Side-chain changes in a nanobody against an NTF2 family protein

The target, a nuclear transport factor 2 family protein from Cytophagales, possibly a single domain of it: MKTTLRYLIMVAFISSINSAFAQQKDIEAIKAVIAKETSSFMNVDYKTWEETWLKVPYAYWSYSDSSATSYVEGWEKLTKTFAEYFKTAKPSKASITNEWQEIRVYGNGAYVRFIQRVKDDIDRDETSQMRVLEKTKDGKLKVICVGAIAKYPKE

The starting nanobody: EVQLLESGGGLVQPGGSLRLSCAASGRTISSYAMGWFRQAPGKGREFVATIGPFGIKRYYGDSVKGRFTISRDNSKNTAYLQMNSLRAEDTAVYYCAAARSLAFRKLREEDVDYWGQGTQVTVSS

This is the structural model for those sequences.
């Protein structure tokens, strides 16, 4: 009994370590995909930006401020909405930092909240950001939802 | 290839309201940053407001913040400036501006790819 209990405790401990390591890798991958989606959009890199998204009819993008909400539903509409931007815009010089507030993994899904700060030589901006991600069958994390809420600009 | 046509200017009493429209033709402008500048007699062109592509982010000049609202209706390929609580100091020619490269900041004159012809706003007793 004591020898069997020591084996059970050891197996449970090793399994807990492996689970914690796997969850940490998912958290790191989530942060990387979110950062890549933002940077590829601002660098006007459609191929990289497109790869960060899951191409599904329930893909969703929104941006809200005190005046209005803009939103786009579905991957097909997302690509049509942003097509001219990716064709004609110039890359941004802004720096981007993300202050992570919540990252929760639920099987093949993730829920993320963070503050995103965008700064260049003339402006700085801060938004409350939400993401939902979904893991593909090959284990890659993809964005399915972007929600951003701006605050009034501060001097 | 993009032409911007302002409308909605005119004479209004102090405290009144006007809504300026900027209709674009030639190309869909939903991916453009849109803005308004104004020029009073004997002065340089002053930044009034910017709305980012797809409605991402709105910026206002300090002198108009809280009184003016920039908006867009992409189905009509049009940007708007709602001007409330107008003052004599708001008297100017108002110019619509469009730029391709500025998703996340206010427009500067040097950023603008296309200008409208301007519409006169006069605030007088």
């Amino acid at each position: 009994m004591k020898t069997t209990l020591r084996y059970l405790i050891m197996v449970a401990f090793i399994s807990s370590i492996n689970s914690a390591f796997a969850q940490q890798k998912d958290i790191e991958a989530i942060k990387a995909v979110i950062a890549k989606e933002t940077s590829s959009f601002m660098n006007v890199d459609y191929k990289t930006w497109e790869e960060t998204w899951l191409k599904v009819p329930y893909a969703y993008w929104s941006y809200s401020d005190s005046s209005a909400t803009s939103y786009v539903e579905g991957w097909e509409k997302l690509t049509k909405t942003f097509a001219e931007y990716f064709k004609t815009a110039k890359p941004s010089k802004a720096s981007i930092t993300n202050e992570w507030q919540e990252i929760r993994v639920y099987g093949n899904g993730a829920y993320v909240r963070f503050i995103q700060r965008v700064k260049d030589d003339i402006d700085r901006d801060e938004t409350s950001q939400m993401r939902v991600l979904e893991k593909t069958k090959d284990g890659k994390l993809k964005v399915i939802c972007v929600g951003a809420i701006a605050k009034y600009p501060k001097e | 290839e993009v032409q911007l046509l302002e409308s909605g200017g005119g004479l209004v009493q102090p405290g009144g309201s006007l809504r300026l429209s900027c209709a674009a033709s030639g190309r869909t402008i939903s991916s453009y940053a849109m803005g308004w500048f104004r020029q009073a007699p004997g002065k340089g062109r002053e930044f009034v407001a910017t709305i980012g592509p797809f409605g991402i982010k709105r910026y206002y000049g300090d002198s108009v913040k809280g009184r003016f609202t920039i908006s867009r209706d992409n189905s009509k390929n049009t940007a708007y400036l709602q001007m409330n609580s107008l003052r004599a100091e708001d008297t100017a020619v108002y110019y619509c501006a469009a730029a391709r490269s500025l998703a996340f900041r206010k427009l500067r004159e040097e950023d603008v790819d296309y200008w409208g012809q301007g519409t006169q706003v006069t605030v007088s007793s």

The site spans a helical patch around the target's F41, M42 and Y85, strands bearing W61, Y63 and D65, and an acidic loop from D120 to D123. The nanobody brings CDR1 to the helices, CDR2 to helices and strands, and CDR3 to the F41 region and loops. Both chains are numbered sequentially.

All structures and binding effects here are computed, not measured at the bench. Each mutant is compared with the reference, the best design so far.

The first mutant combines R58P, R105K and K106M. In the starting binder, R58 forms a salt bridge with target D65, R105 rests on target I122, and the K106 backbone hydrogen-bonds to target D123. Predicted binding is weaker, and no reliable pose emerges. Proline cannot keep the salt bridge, a plausible cost, though the three effects cannot be separated.

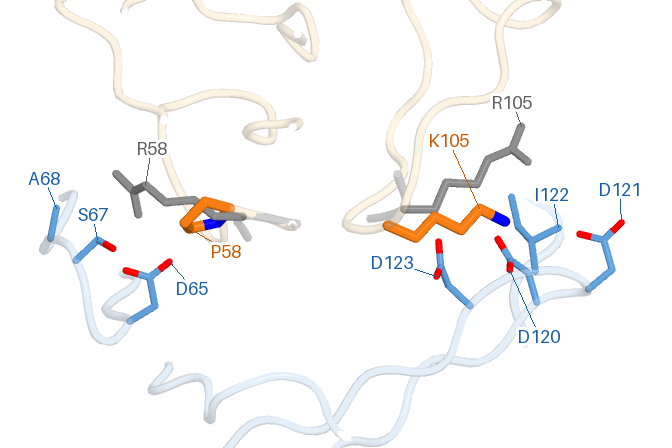
R105K and R58P laid onto the reference pose near target D65 and I122, with old side chains gray, new ones orange and target residues blue. Only one of the repeated predictions is pictured each time, with dashes for its possible hydrogen bonds; the text goes by what most predictions agree on, which may be fewer bonds.

Next come R27K, S31V and F54L. Binder R27 pairs with target E84, S31 lies against target E84 and Y85, and F54 meets target T81, F82 and Y85. This is a poorer predicted binder, with no dependable placement. All three alter contacts with one helical stretch, which may be more than it accommodates.

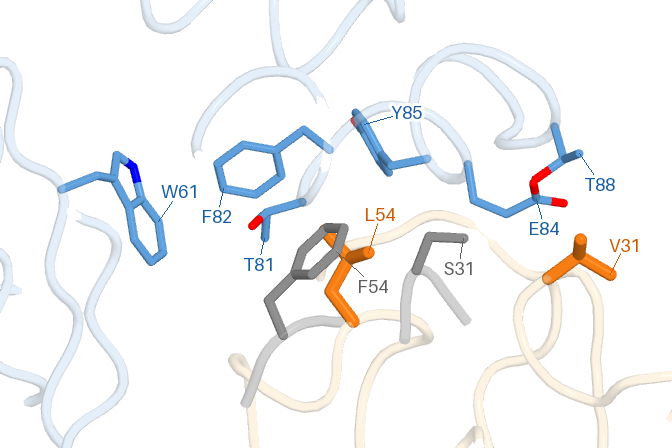
F54L and S31V with target T81, F82, E84 and Y85.

G55F, R100E and R108P change a glycine that grazes target Y63 and S70, and arginines that touch target T88 and I122, respectively. Together they are predicted to diminish binding, and the pose is uncertain. A ring may not fit where glycine sat, although the charge reversal or the proline could equally be responsible.

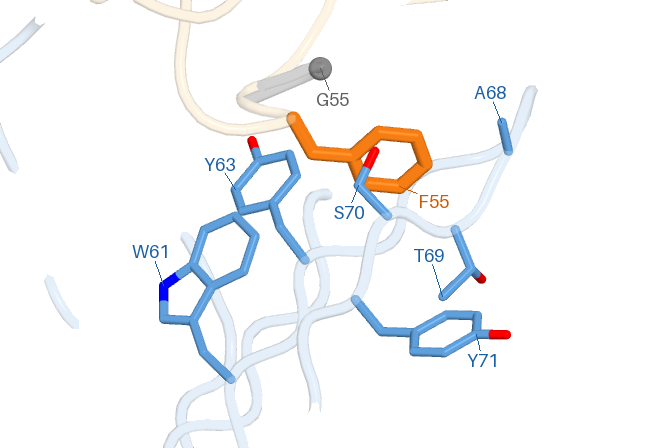
G55F laid onto the reference pose near target W61, Y63 and S70.

F54I, R100E and R105Y replace the binder's ring beside target F82 and its arginines on target T88 and I122. Predicted affinity is lower, without a trustworthy pose. Losing two positive charges and adding a negative one may suit this partly acidic site badly.

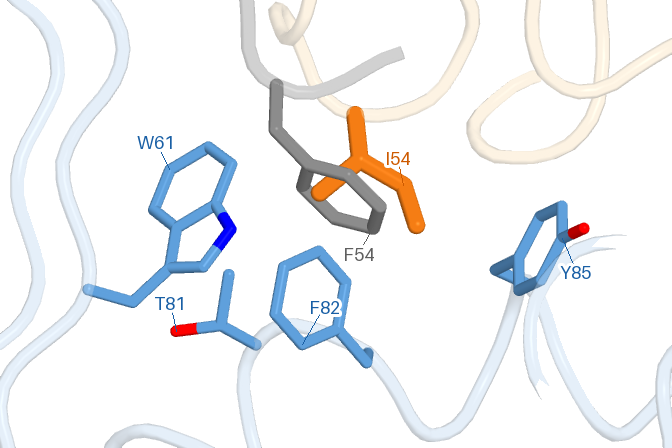
F54I with target W61, T81, F82 and Y85.

R100D, S101P and K106L alter CDR3 where it meets target T88, K90 and D123, in that order. The mutant is less likely to bind, by the model, which cannot place it with confidence. Proline could distort the loop, and positive charge is again lost, but neither effect is isolated.

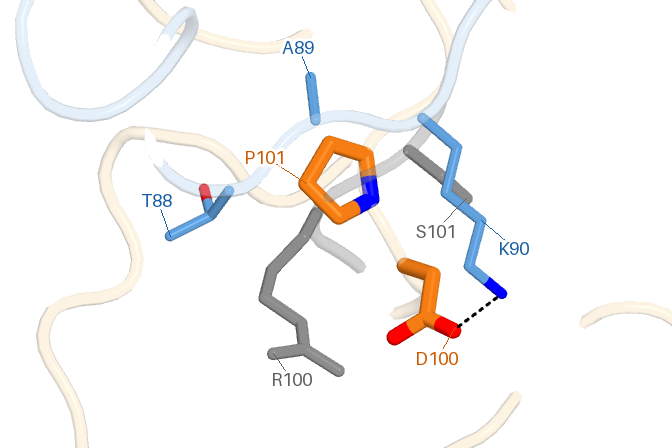
S101P and R100D with target T88, A89 and K90.

Y59N, L102N and A103V involve residues that do little at the interface: Y59 brushes target D123, L102 has no steady partner, and A103 skims target Y85. The trio is predicted to boost binding and becomes the reference. N102 now rests on target S92, while N59 and V103 remain marginal. Binder F104 trades target F41 for V118, binder K57 moves its salt bridge from target D125 to D123, and binder I56 gains a backbone hydrogen bond to target Y63. The interface seems to resettle, with no single substitution clearly responsible.

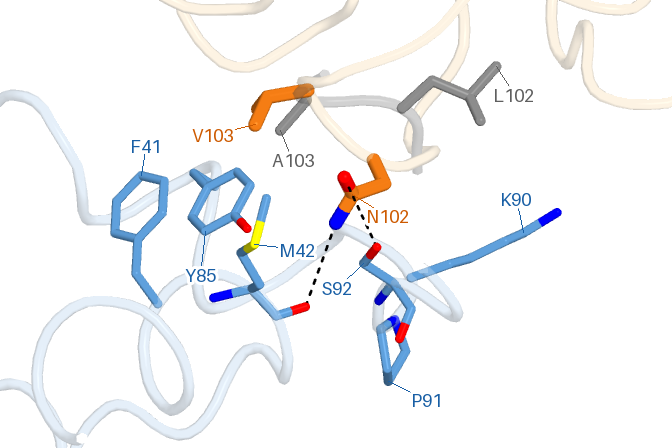
L102N and A103V with target F41, M42, Y85 and S92.

S31M, on its own, enlarges the serine lying against target E84 and Y85. Predicted binding is much weaker, and no convincing pose remains. Methionine probably needs more room than this close approach to the helix allows.

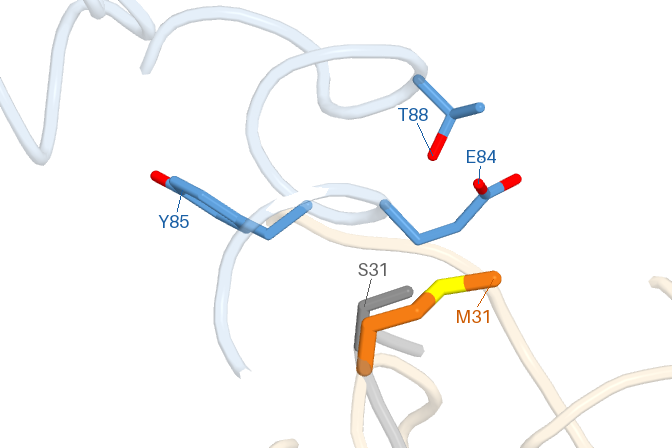
S31M with target E84, Y85 and T88.

R58Q, R100L and R105Y remove three arginines. R58 pairs with target D65, R100 touches target T88 and shares a backbone hydrogen bond with target K90, and R105 now pairs with target D120. The result is a far poorer predicted binder with no reliable placement. Giving up two salt bridges is a likely contributor.

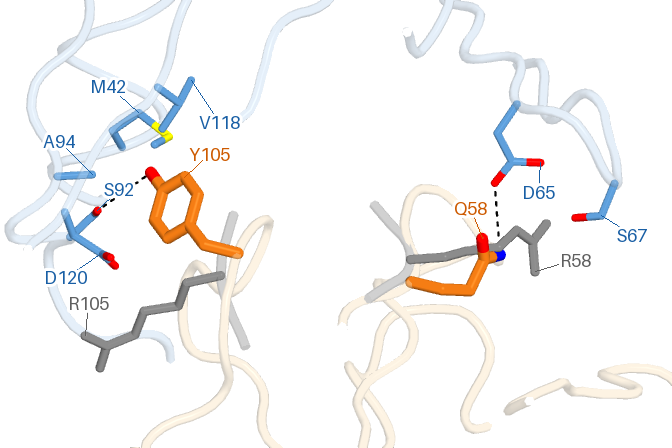
R105Y and R58Q with target D65, S67, V118 and D120.

F54Q exchanges a ring surrounded by target W61, T81, F82 and Y85 for a polar amide. Predicted affinity is essentially unchanged, and the reference stays. Q54 keeps only target F82, and the pose shifts. Binder R27 loses its salt bridge to target E84, while binder K57 gains one to target D125 and leans on target Y63. These new contacts may offset the losses, so even a well-packed ring can be replaceable.

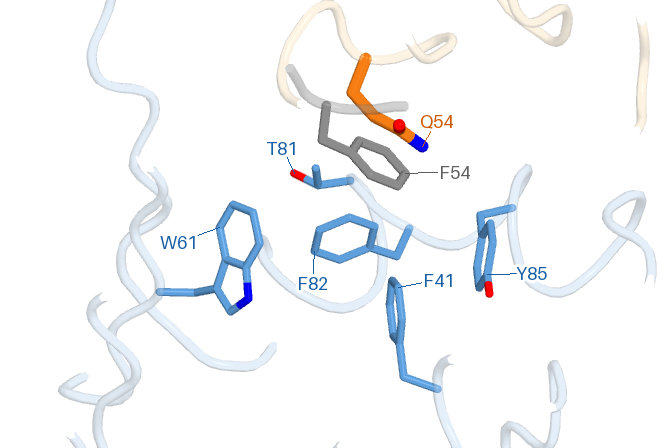
F54Q with target W61, T81, F82 and Y85.

S31H, I56Y and K57D change the serine by target Y85, the isoleucine on target W61 and Y63, and the lysine paired with target D123. By the model, this mutant is much less likely to bind, and its pose is unresolved. Crowding at binder positions 31 and 56 could contribute, as could an aspartate facing target D123 and D125.

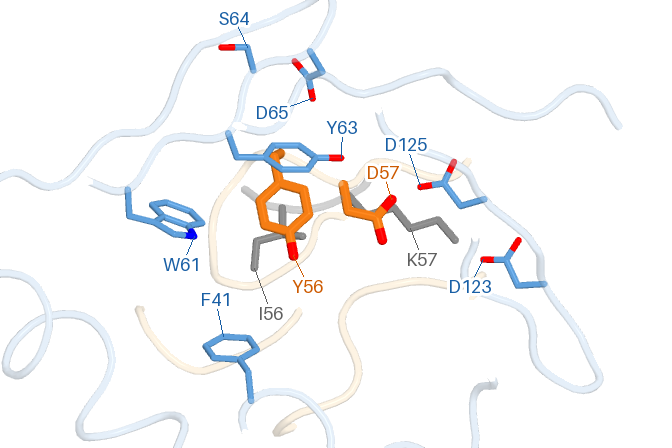
I56Y and K57D laid onto the reference pose near target W61, Y63, D123 and D125.

In the mutant with S31A, R108L and V112A, the outgoing serine touches target E84 and Y85, the arginine touches target I122, and the valine has no lasting contact. Predicted binding is stronger, so all three carry forward. A31 and L108 keep their predecessors' partners, and A112 stays clear. Binder V103 gains target F41, while binder R100 comes close to the like-charged target K90. Alanine presumably fits the tight spot, and leucine is a natural partner for isoleucine, but the credit belongs to the set.

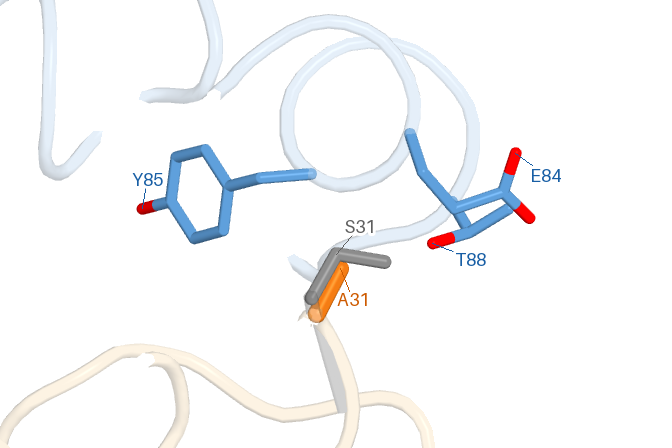
S31A with target E84, Y85 and T88.

R100D, now alone, reverses the charge of the arginine lying against target T88 and K90. Predicted affinity is far lower. D100 only grazes target T88 and A89 and forms no salt bridge with the lysine. Binder V103 loses target F41, binder F104 loses target V118, and binder K106 loses its hydrogen bond to target D123, despite some new contacts with the target's aspartates. Arginine's long side chain may help seat CDR3, outweighing any repulsion.

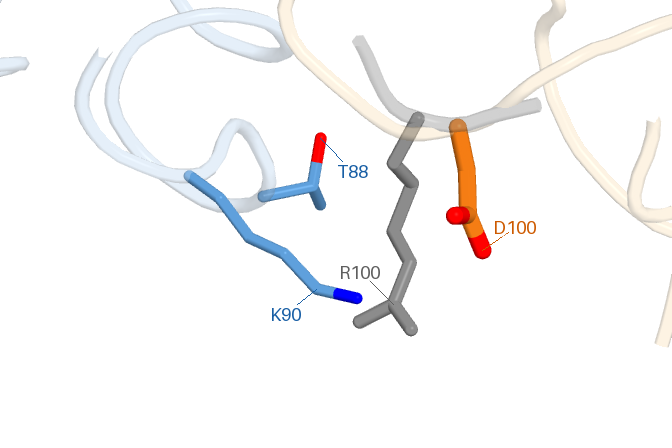
R100D with target T88 and K90.

T28V, I56H and F104Y replace a threonine just reaching target E84, the isoleucine on target W61 and Y63, and a phenylalanine on target M42 and V118. They are predicted to diminish binding sharply. V28 settles against target E84 and Y104 keeps both partners, but H56 loses target W61 and the backbone hydrogen bond to target Y63. That makes histidine a suspect, though tyrosine's hydroxyl may also be costly in nonpolar surroundings.

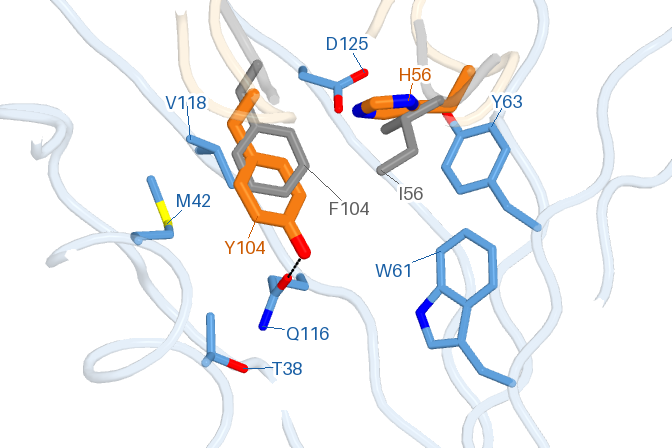
F104Y and I56H with target M42, W61, Y63 and V118.

K106R changes a lysine that holds target D123 through a backbone hydrogen bond. This is a better predicted binder and the new reference. R106 lies against target I122 and D123 and forms a salt bridge with the aspartate. Binder K57 regains its salt bridge with target D125, and binder N102 hydrogen-bonds to target Y85 and the backbone of target M42. Arginine's longer reach and broad charged tip probably engage the acidic loop where lysine does not.

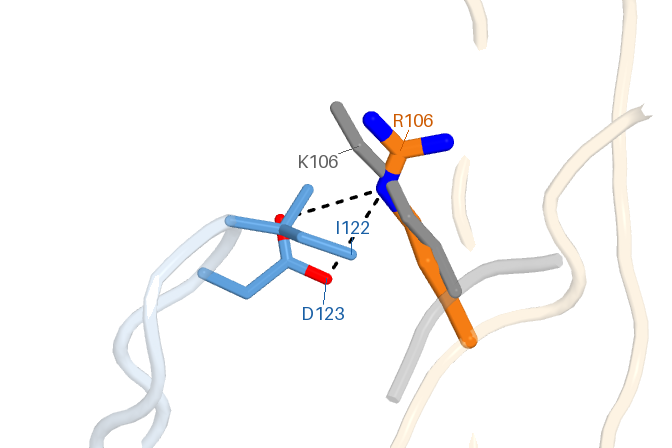
K106R with target I122 and D123.

I56E puts a carboxylate in place of the isoleucine on target W61 and Y63. Predicted binding is much weaker. E56 retains only target Y63, and binder A31 and N102 both lose contacts with target Y85. Like histidine, glutamate fails to keep the tryptophan contact, suggesting that this aromatic patch prefers a compact nonpolar partner.

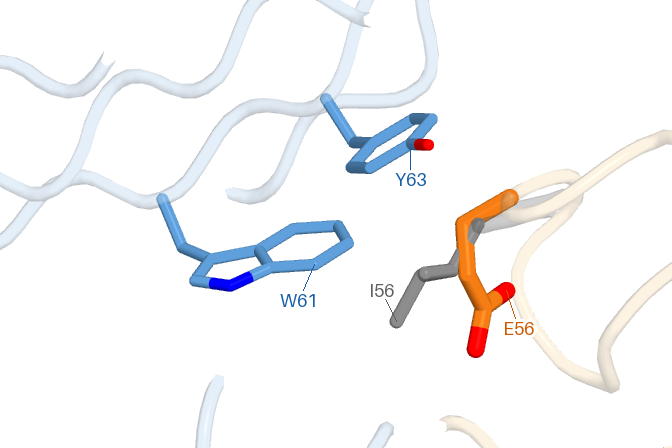
I56E with target W61 and Y63.

The best design is therefore the K106R mutant, which also carries S31A, Y59N, L102N, A103V, R108L and V112A. Its predicted binding is far stronger than the starting nanobody's, and its interface is modelled with confidence.

Its sequence: EVQLLESGGGLVQPGGSLRLSCAASGRTISAYAMGWFRQAPGKGREFVATIGPFGIKRNYGDSVKGRFTISRDNSKNTAYLQMNSLRAEDTAVYYCAAARSNVFRRLLEEDADYWGQGTQVTVSS

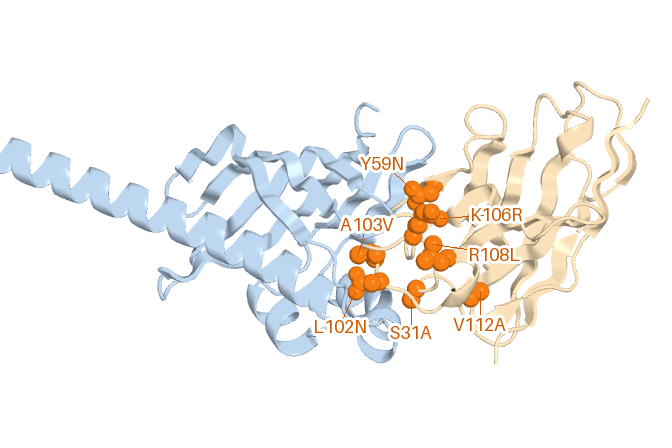
The final complex, with the target pale blue, the binder pale orange and side chains that differ from the start as orange spheres.

The predictions favor a nonpolar center flanked by positive charge. At the center, binder I56 covers target W61 and Y63, V103 meets target F41 and Y85, and F104 sits among target T38, F41, M42, I96 and V118. Binder F54 lies against the target's helices, though glutamine does about as well in a shifted pose. Binder position 31 suits a small side chain, and N102 supplies hydrogen bonds to target Y85 and nearby backbone.

Around this, binder K57 pairs with target D123 and D125, R58 with target D65, R105 with target D120 and D121, and R106 with target D123, while L108 rests on target I122. Among these, only arginine at 106 is supported by a single substitution. The model most clearly disfavors methionine at binder position 31, glutamate at 56 and aspartate at 100, where arginine does better despite the neighboring target lysine.